# Binder design against a MaoC-like domain-containing protein

The target was a bacterial MaoC-like domain-containing protein.

Target sequence: MVARNRKQESQMFFDDMPLGKRYTTGSKTLTAEAIIEFAKQWDNQPFHVDEEAAKKSVYGGLIASGFHTILTAFNLTLEASDWSESSMGSPGMSEVRWIKPLYAGDTLRVEAEVTASKASKSKPDRGFVDVQYNILNQNDDLVSSYHSTHMLKRRG

Starting binder: SLINEAVLEQVDLIIEFVREEKKKKGKEELRKFIEEFEKNNLMKVAQEYIDKHFPELSEQEKFIVRMLVRQQFSLVSYVIIEKE

Here is the predicted structure of the unmutated complex.
Amino acid sequence: MVARNRKQESQMFFDDMPLGKRYTTGSKTLTAEAIIEFAKQWDNQPFHVDEEAAKKSVYGGLIASGFHTILTAFNLTLEASDWSESSMGSPGMSEVRWIKPLYAGDTLRVEAEVTASKASKSKPDRGFVDVQYNILNQNDDLVSSYHSTHMLKRRG
Amino acid sequence: SLINEAVLEQVDLIIEFVREEKKKKGKEELRKFIEEFEKNNLMKVAQEYIDKHFPELSEQEKFIVRMLVRQQFSLVSYVIIEKE
Repeated sequence: MVARNRKQESQMFFDDMPLGKRYTTGSKTLTAEAIIEFAKQWDNQPFHVDEEAAKKSVYGGLIASGFHTILTAFNLTLEASDWSESSMGSPGMSEVRWIKPLYAGDTLRVEAEVTASKASKSKPDRGFVDVQYNILNQNDDLVSSYHSTHMLKRRG
Repeated sequence: SLINEAVLEQVDLIIEFVREEKKKKGKEELRKFIEEFEKNNLMKVAQEYIDKHFPELSEQEKFIVRMLVRQQFSLVSYVIIEKE
């Protein structure tokens, strides 16, 4: 029988996210097609939607919207740290930085570090975890970064 | 769209600005100058430009333009400083 509860064994709760915990996500390659499709809906600039215009631009080639980079990274973090049962949302994100362009065909991964982990004083079933997310390309260059706070249930 | 025009005009100004500063500064001095400008000046300069040249944009649209300009400032600056 294949009825193993692997989802619950991989679930991450507040208790699994102590200060100083580090983890690395899988990788995702952003194709030109994916970059164009996203940008046509969300960030319709020539250097994100039109390869010929992008070649003529200061960038010299097609680059992803910075928001596409952030959302791709966020999705990778969800795959690496399964919060589907524990997440109660996020009160915010801070220190968003775009450092280096992400070109069509580039691959991303995220290196994450817990920078704070604090049990809720008023609500004993949860806590708050601050995480620094560093988004790296295939050459280990820092492309973008952000800091986010997550409210997570305690295991139980 | 007017949002696209507002962003692209400012991208052109950013390119010119960073290239002119590059003529005056060594690479390390340029990086520090650009970082400080982004932190302390960019959003105010962008807002003043948008208000003057694109007054018909709503406040929400102006906010969107500023956020896009901030993103592009960082990326354009990287290319000019590190690749040119």

All structures and outcomes were computed rather than measured, with each effect inferred by comparing predicted interfaces.

## Helix 3 along the target's Y59 and W98

Round 1 combined the swaps L8I, Q72M and L75H, and predicted affinity fell relative to the parent, the best design so far and at this point the starting binder. In the parent, L8 on helix 1 lay against the target's P46 and F47. On helix 3, Q72 rested on target F47 and hydrogen-bonded to Y59, while L75 sat among the target's Y59, W98, K100 and P101.

The variant could not be placed on the target with confidence, so its contacts were unknown. A polar histidine may have suited the largely nonpolar surroundings of L75 poorly, but any of the three swaps could have contributed. None was kept.

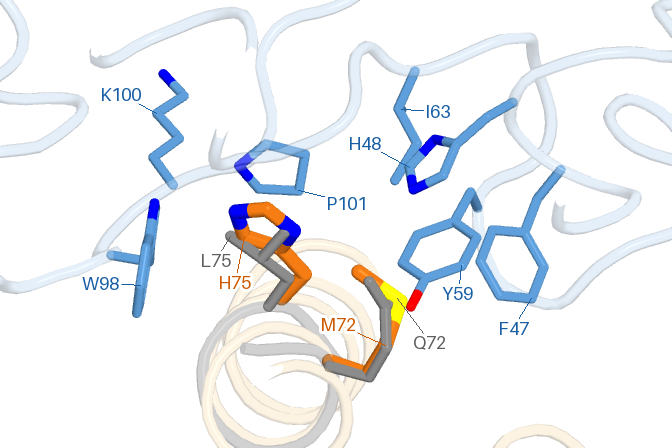
Binder swaps L75H and Q72M near target F47, Y59, W98 and P101, with old side chains in gray, new ones in orange and target residues in blue. Dashes in these pictures mark polar contacts in a single prediction; the text follows the consensus of the predictions, so the two can differ.

Round 2 made L68S, Q71E and L75F on helix 3, leaving predicted binding essentially unchanged. Binder L68 had only grazed the target's D43, Q45 and F67, and serine retained just the faint touch on D43. Like the glutamine before it, E71 hydrogen-bonded to the backbone of target G66 and lay against G66 and W98, but it brought a negative charge close to D43.

F75 kept the leucine's partners and also reached target G66, while binder V79 lost contact with target P101. Extra packing may have offset charge repulsion, or each swap may have mattered little. The parent stayed.

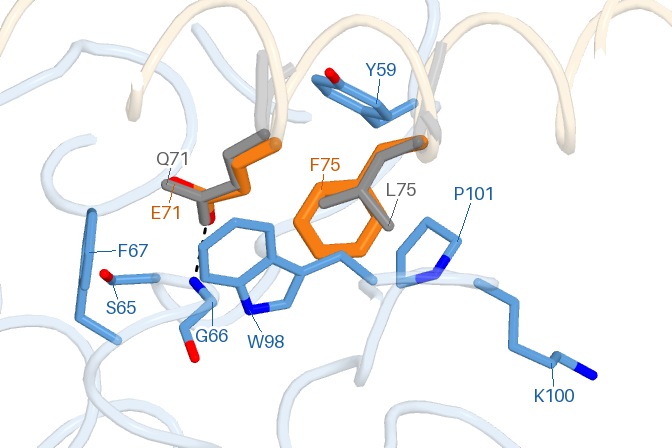
Binder swaps L75F and Q71E among target Y59, G66, W98, K100 and P101.

In round 3, V76I raised predicted affinity. Valine and isoleucine at this helix 3 position both met the target's loop residues V58 and Y59, so the gain involved no new partner. Isoleucine keeps the branched, nonpolar shape of valine and adds one carbon, which probably filled the space against that loop more snugly. V76I was carried forward.

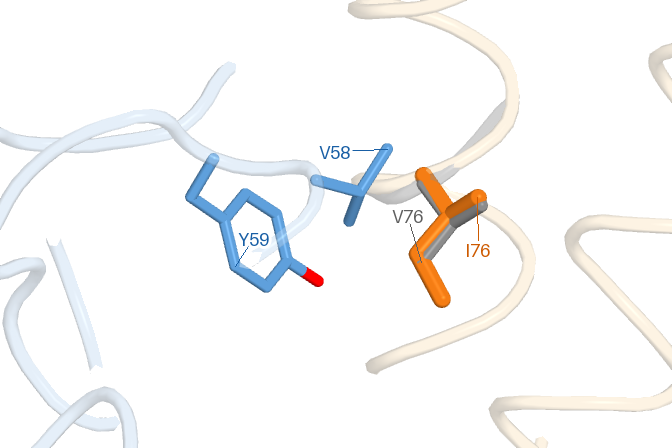
Binder swap V76I beside target V58 and Y59.

Round 4 tried R70K, L75M and E84R on the new parent, and predicted binding was reduced. M75 still met the target's Y59 and P101 but lost the leucine's contacts with W98 and K100. The other swaps were peripheral. Binder R70 had brushed target V96 and W98, whereas lysine brushed only V96, and at the binder's C-terminus arginine gave up the marginal contact of E84 with target V58.

The likeliest cause was that slender, flexible methionine spanned its site less well than leucine, although that swap was not tested alone. All three were dropped.

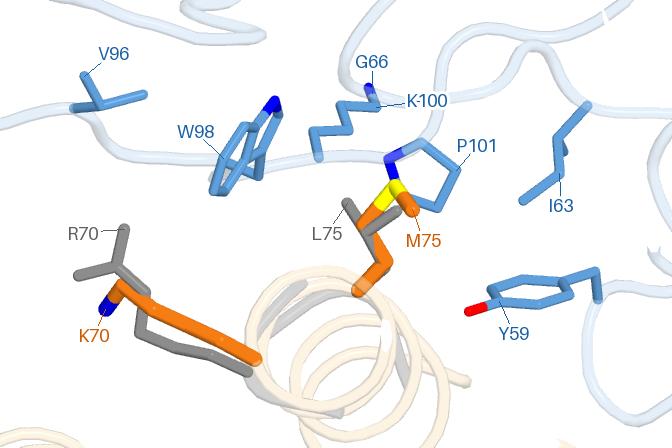
Binder swaps L75M and R70K with target Y59, V96, W98, K100 and P101.

## The region around the target's F47 and F67

Round 5 introduced Q72F alone, and predicted affinity fell sharply. The parent's glutamine had lain against target F47 while offering its amide to Y59. Phenylalanine cannot make that hydrogen bond, and it is also much bulkier and more rigid. No reliable bound arrangement emerged, so crowding was only an inference, but aromatic neighbours on the target were not enough to make another ring welcome. Q72 was retained.

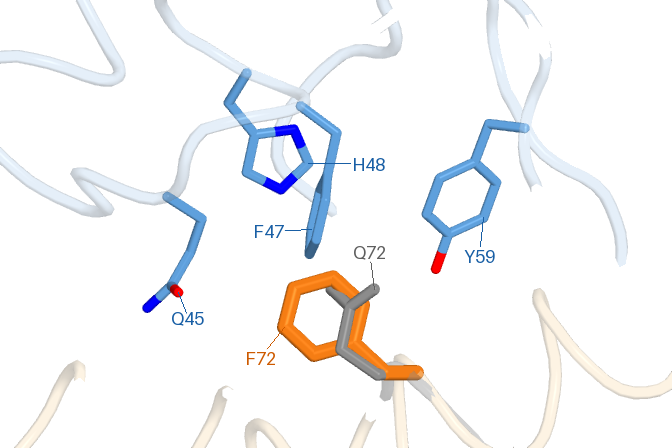
Binder swap Q72F with target Q45, F47, H48 and Y59.

With R70L, Q72M and S74P in round 6, predicted binding was reduced. M72 preserved the contact with target F47 but lost the hydrogen bond to Y59. L70 only skimmed target W98, and P74 settled against W98, which the serine had touched lightly. Elsewhere, binder Q71 traded its packing against target G66 for contact with F67 and a hydrogen bond to D43. Binder Y78 gained a hydrogen bond to target K100, and L75 lost target Y59.

Proline lacks the backbone NH that a helix needs, so it may have distorted helix 3 enough to outweigh the new contacts. Its effect could not be separated from the other swaps, and the parent stood.

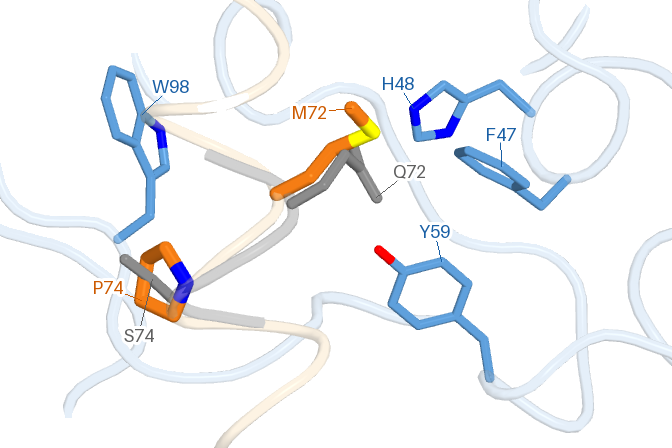
Binder swaps Q72M and S74P near target F47, H48, Y59 and W98.

Round 7 tested M67L, with no appreciable change in predicted binding. The binder's methionine on helix 3 had rested against the target's F67, and leucine held that contact while also reaching target W98. One nonpolar side chain apparently stood in for the other in this parent, and the additional partner brought no clear benefit. The swap was not adopted.

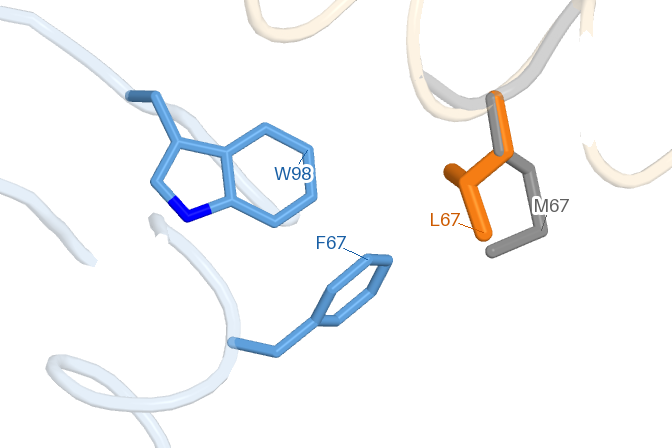
Binder swap M67L next to target F67 and W98.

Q71H, in round 8, greatly reduced predicted binding. Binder Q71 had hydrogen-bonded to the backbone of target G66 while fitting against G66 and W98. The histidine variant gave no trustworthy complex to inspect. A backbone partner has little freedom to adjust, so a stiff ring may have been unable to present a polar group where the flexible glutamine could. This reading fitted round 2, in which the similarly shaped glutamate kept the bond. Q71 stayed.

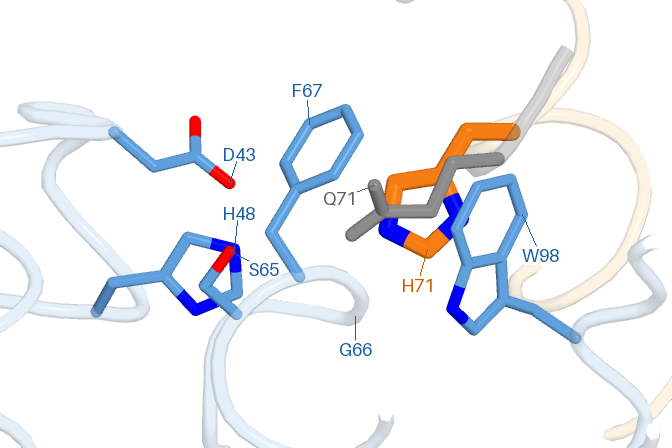
Binder swap Q71H among target D43, H48, G66, F67 and W98.

## The flanks at the target's V58, D43 and Q45

Round 9 made I80M near the end of helix 3, and predicted affinity dropped steeply. Both side chains lay against the target's V58, so the contacts did not explain the loss. Compact, branched isoleucine may have covered that valine more steadily than a mobile methionine could. The parent kept I80.

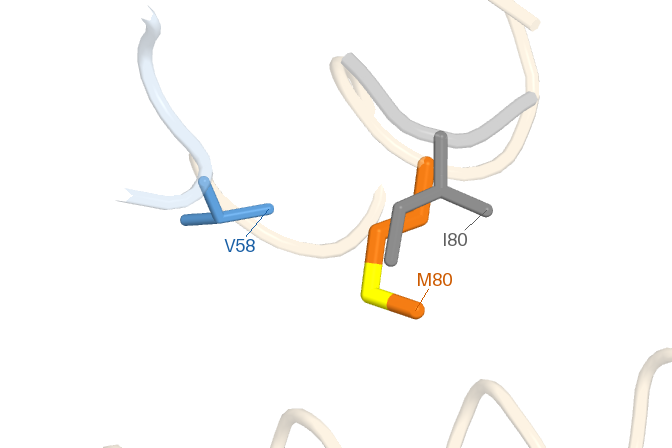
Binder swap I80M beside target V58.

Round 10 brought in L68W, and predicted affinity fell. Where leucine had made only glancing contact with target D43, Q45 and F67, tryptophan pressed against D43 and F67, and binder L8 gained a contact with target Q45. Covering the charged D43 with a large ring may have cost more in lost hydration than the packing returned. The swap was discarded.

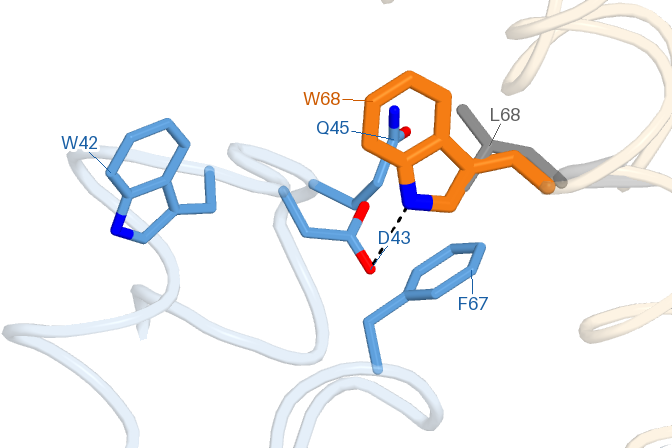
Binder swap L68W with target W42, D43, Q45 and F67.

After V7S, L68Q and V79I in round 11, predicted binding was about the same. On helix 1, S7 replaced the valine's packing against target Q45 with a hydrogen bond, and binder N4 now bonded to Q45 through its backbone instead of its side chain. Q68 formed a hydrogen bond to target D43. I79 kept the valine's contacts with target V58 and P101 but lost Y59.

Binder M67 and S74 both gained contact with target W98, while Q71 lost its packing against target G66 and Q72 its bond to target Y59. Gains and losses seemed to balance, which suggested that the Y59 bond was not indispensable. The parent was retained.

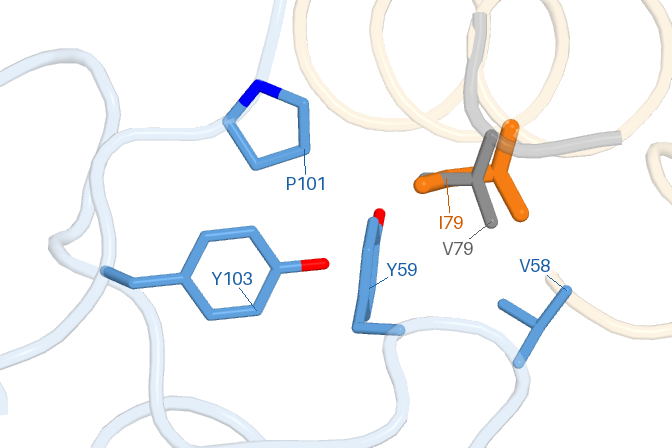
Binder swap V79I near target V58, Y59, P101 and Y103.

Round 12 combined I15N, L68I and Y78S, and the fall in predicted affinity was large. In the parent, I15 on helix 1 covered target V58, Y78 on helix 3 lay along target K100 and P101, and L68 made only light contacts. The variant's position on the target was too uncertain to interpret. Asparagine and serine would each have replaced a broad packing surface with a smaller polar group, a plausible cause that could not be assigned to either alone. No swap was kept.

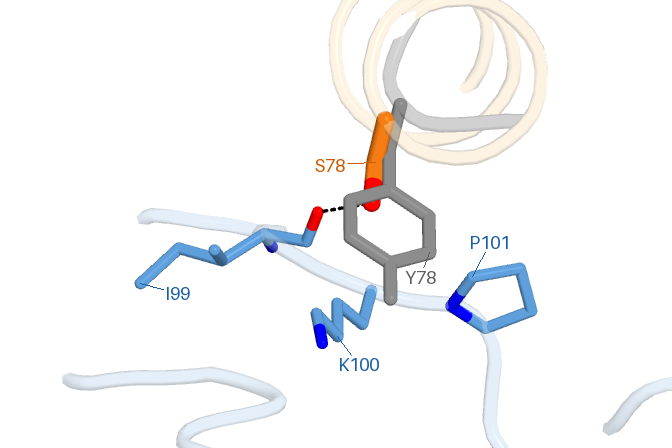
Binder swap Y78S alongside target I99, K100 and P101.

Round 13 shortened an amide side chain with Q72N, and predicted binding held level. Asparagine gave up the glutamine's contacts with target F47 and Y59 and hydrogen-bonded to target Q45 instead. Binder Q71 gained a bond to target D43 and S74 came against target W98, while N4 lost its bonds to target N44 and Q45.

Taken with the phenylalanine and methionine variants, this suggested that position 72 suited a modestly sized polar residue, with some freedom in its choice of partner. The parent did not change.

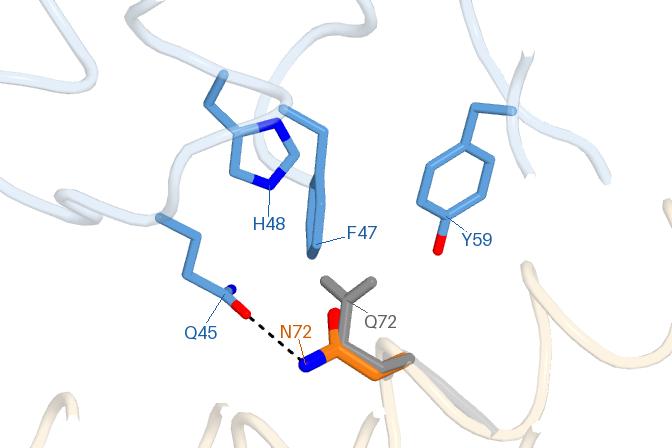
Binder swap Q72N with target Q45, F47, H48 and Y59.

## Behind and beside the binding face

In round 14, A46S improved predicted binding. Neither alanine nor serine at this position on the binder's helix 2 had a lasting contact with the target, and the differences appeared elsewhere. Binder N4 came against target N44 and bonded to Q45 through its backbone in place of its side chain. Binder Q71 gained a hydrogen bond to target D43 and lost its packing against G66.

The serine may have subtly shifted how the helices sat together. Similar rearrangements had appeared without benefit in rounds 11 and 13, however, so the cause remained uncertain. A46S joined V76I in the parent.

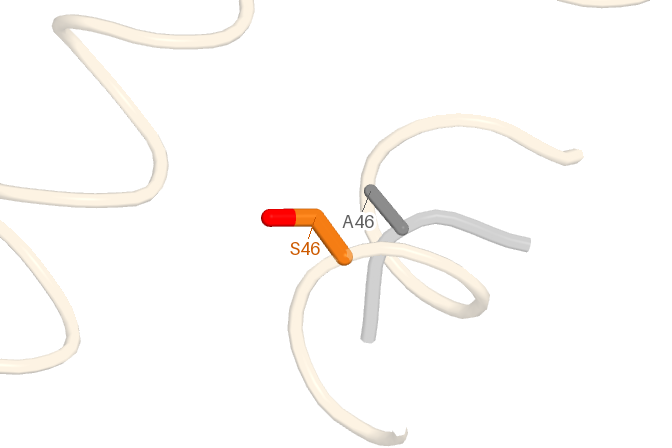
Binder swap A46S, with no target residue near enough to be drawn.

Round 15 placed R19I on helix 1, and predicted affinity declined. The arginine had just reached target V58, whereas isoleucine had no persistent target contact. So faint a contact hardly explained the result, although a long, charged side chain may simply have suited this edge position better than a hydrophobic one. R19 was retained.

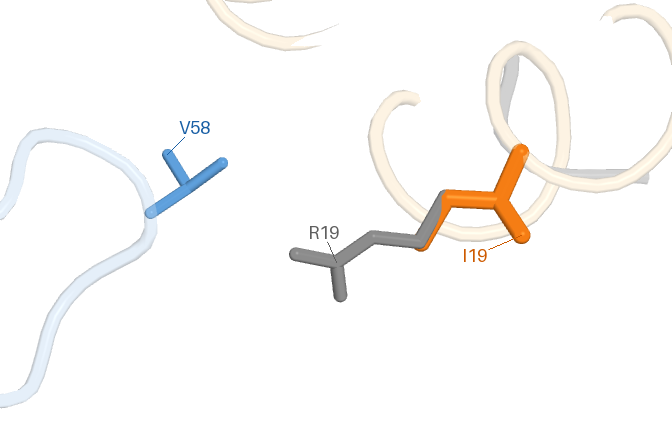
Binder swap R19I and target V58.

Round 16 made one swap on each helix, E16K, N41E and V65T, and predicted affinity rose. None of these positions had a stable target contact before or after, so direct interactions did not account for the gain. The swaps redistributed charge and made position 65 more polar, which could have influenced the binder's own fold or its longer-range attraction to the target. No single swap could be credited, and all three were carried forward.

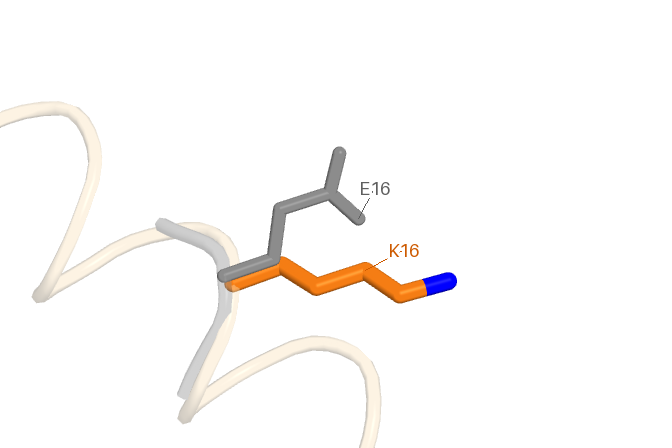
Binder swap E16K, with no target residue within drawing range.

## Helix 3 from the target's F67 to P101

Round 17 repeated M67L on the updated parent, and predicted binding was reduced. The binder's methionine now only brushed target F67, and leucine made firmer contact. Binder N4 returned to its earlier bonds with target N44 and Q45, and Q71 regained its packing against target G66. However, binder L68 lost contact with target D43, and Y78 lost a hydrogen bond to target K100.

Closer local packing may have pulled the binder away from a more favorable overall seating. The swap had been neutral in round 7, so its effect appeared to depend on the rest of the sequence. M67 stayed.

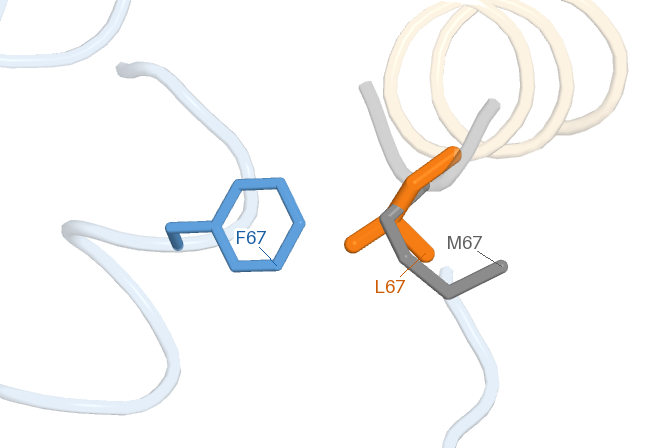
Binder swap M67L beside target F67.

L68T, L75I and Y78H together, in round 18, lowered predicted affinity severely. In this parent, L68 lay against target D43 and F67, and L75 occupied the site formed by target Y59, W98, K100 and P101. Binder Y78 covered K100 and P101 and hydrogen-bonded to the lysine.

The variant had no dependable placement. Threonine and isoleucine branch close to the backbone, which may have hindered their fit along the helix, and histidine offers less surface and reach than tyrosine. The individual effects were unresolved, and the set was dropped.

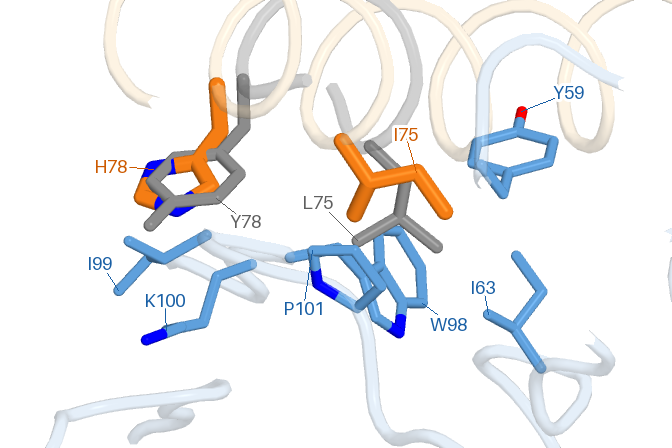
Binder swaps L75I and Y78H near target Y59, W98, K100 and P101.

Round 19 tried G26P, I50L and L75F, and predicted binding was effectively unchanged. Position 26, in a binder loop, and position 50, on helix 2, had no steady contact with the target in either form. As in round 2, F75 kept all of the leucine's partners and added target G66. Binder S74 also gained a hydrogen bond to the backbone of target W98. The site seemed to have room for a nonpolar ring, though neither combination showed an advantage from it. These swaps were not taken up.

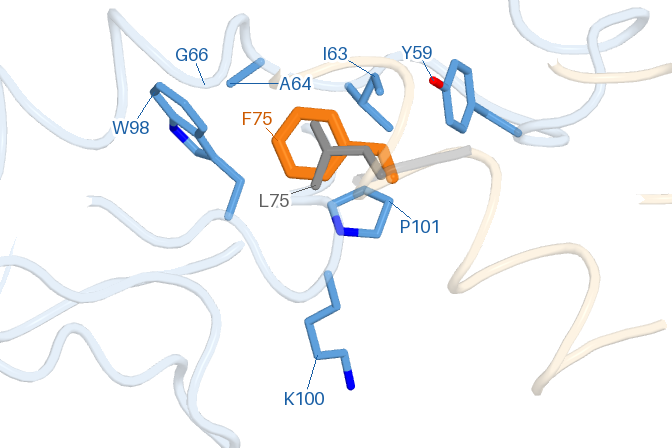
Binder swap L75F among target Y59, G66, W98, K100 and P101.

## The interface as a whole

The best design overall came from round 16 and carried E16K, N41E, A46S, V65T and V76I. Its predicted binding was greatly improved over the start, and its interface was modelled with confidence. Of the five swaps, only V76I lay in direct contact with the target.

Final binder: SLINEAVLEQVDLIIKFVREEKKKKGKEELRKFIEEFEKNELMKVSQEYIDKHFPELSEQEKFITRMLVRQQFSLISYVIIEKE

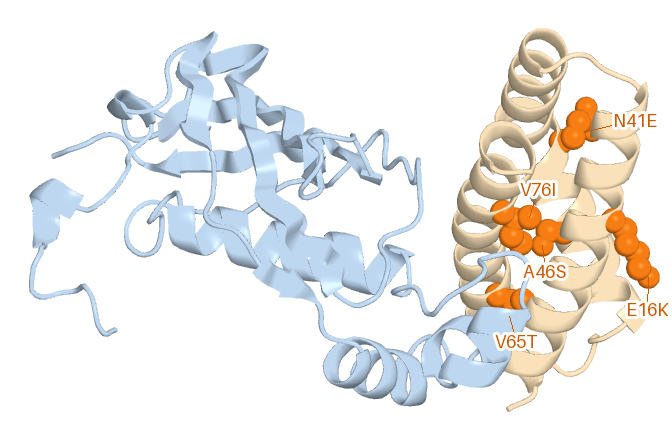
The whole final complex, with the target in pale blue, the binder in pale orange and the side chains that differ from the start as orange spheres.

The predictions favored a binder that laid a nonpolar stretch of helix 3 across the target's V58, Y59, W98 and P101. Position 75 suited leucine and appeared to tolerate phenylalanine, while histidine, methionine and isoleucine each occurred in combinations that reduced predicted binding. Single swaps supported isoleucine at both 76 and 80, which in the final complex faced target Y59 and V58 respectively. Binder V79 and Y78 completed this patch, with the tyrosine providing both a broad ring and a hydrogen bond to target K100.

Beside that patch, the predictions favored polar side chains of the appropriate shape. Binder Q71 bonded to target D43 and the G66 backbone, and Q72 bonded to target H48 and Y59, with asparagine an acceptable substitute at 72. Helix 1 supplied a second line of contact, with N4 at target N44 and Q45, and the nonpolar V7, L8, V11 and I15 against target Q45, P46, F47 and V58 respectively.

The clearest things to avoid in the predictions were histidine at binder position 71, phenylalanine at 72 and methionine at 80. Tryptophan at 68, isoleucine at 19 and, in the final sequence, leucine at 67 were also disfavored. Proline at 74 and smaller polar residues at 15 or 78 were suspect, though only from combined swaps. Added contacts alone were a poor guide to predicted affinity, which rose when the central contact residues were preserved, the side chain at 76 was slightly enlarged and positions away from the binding face were adjusted.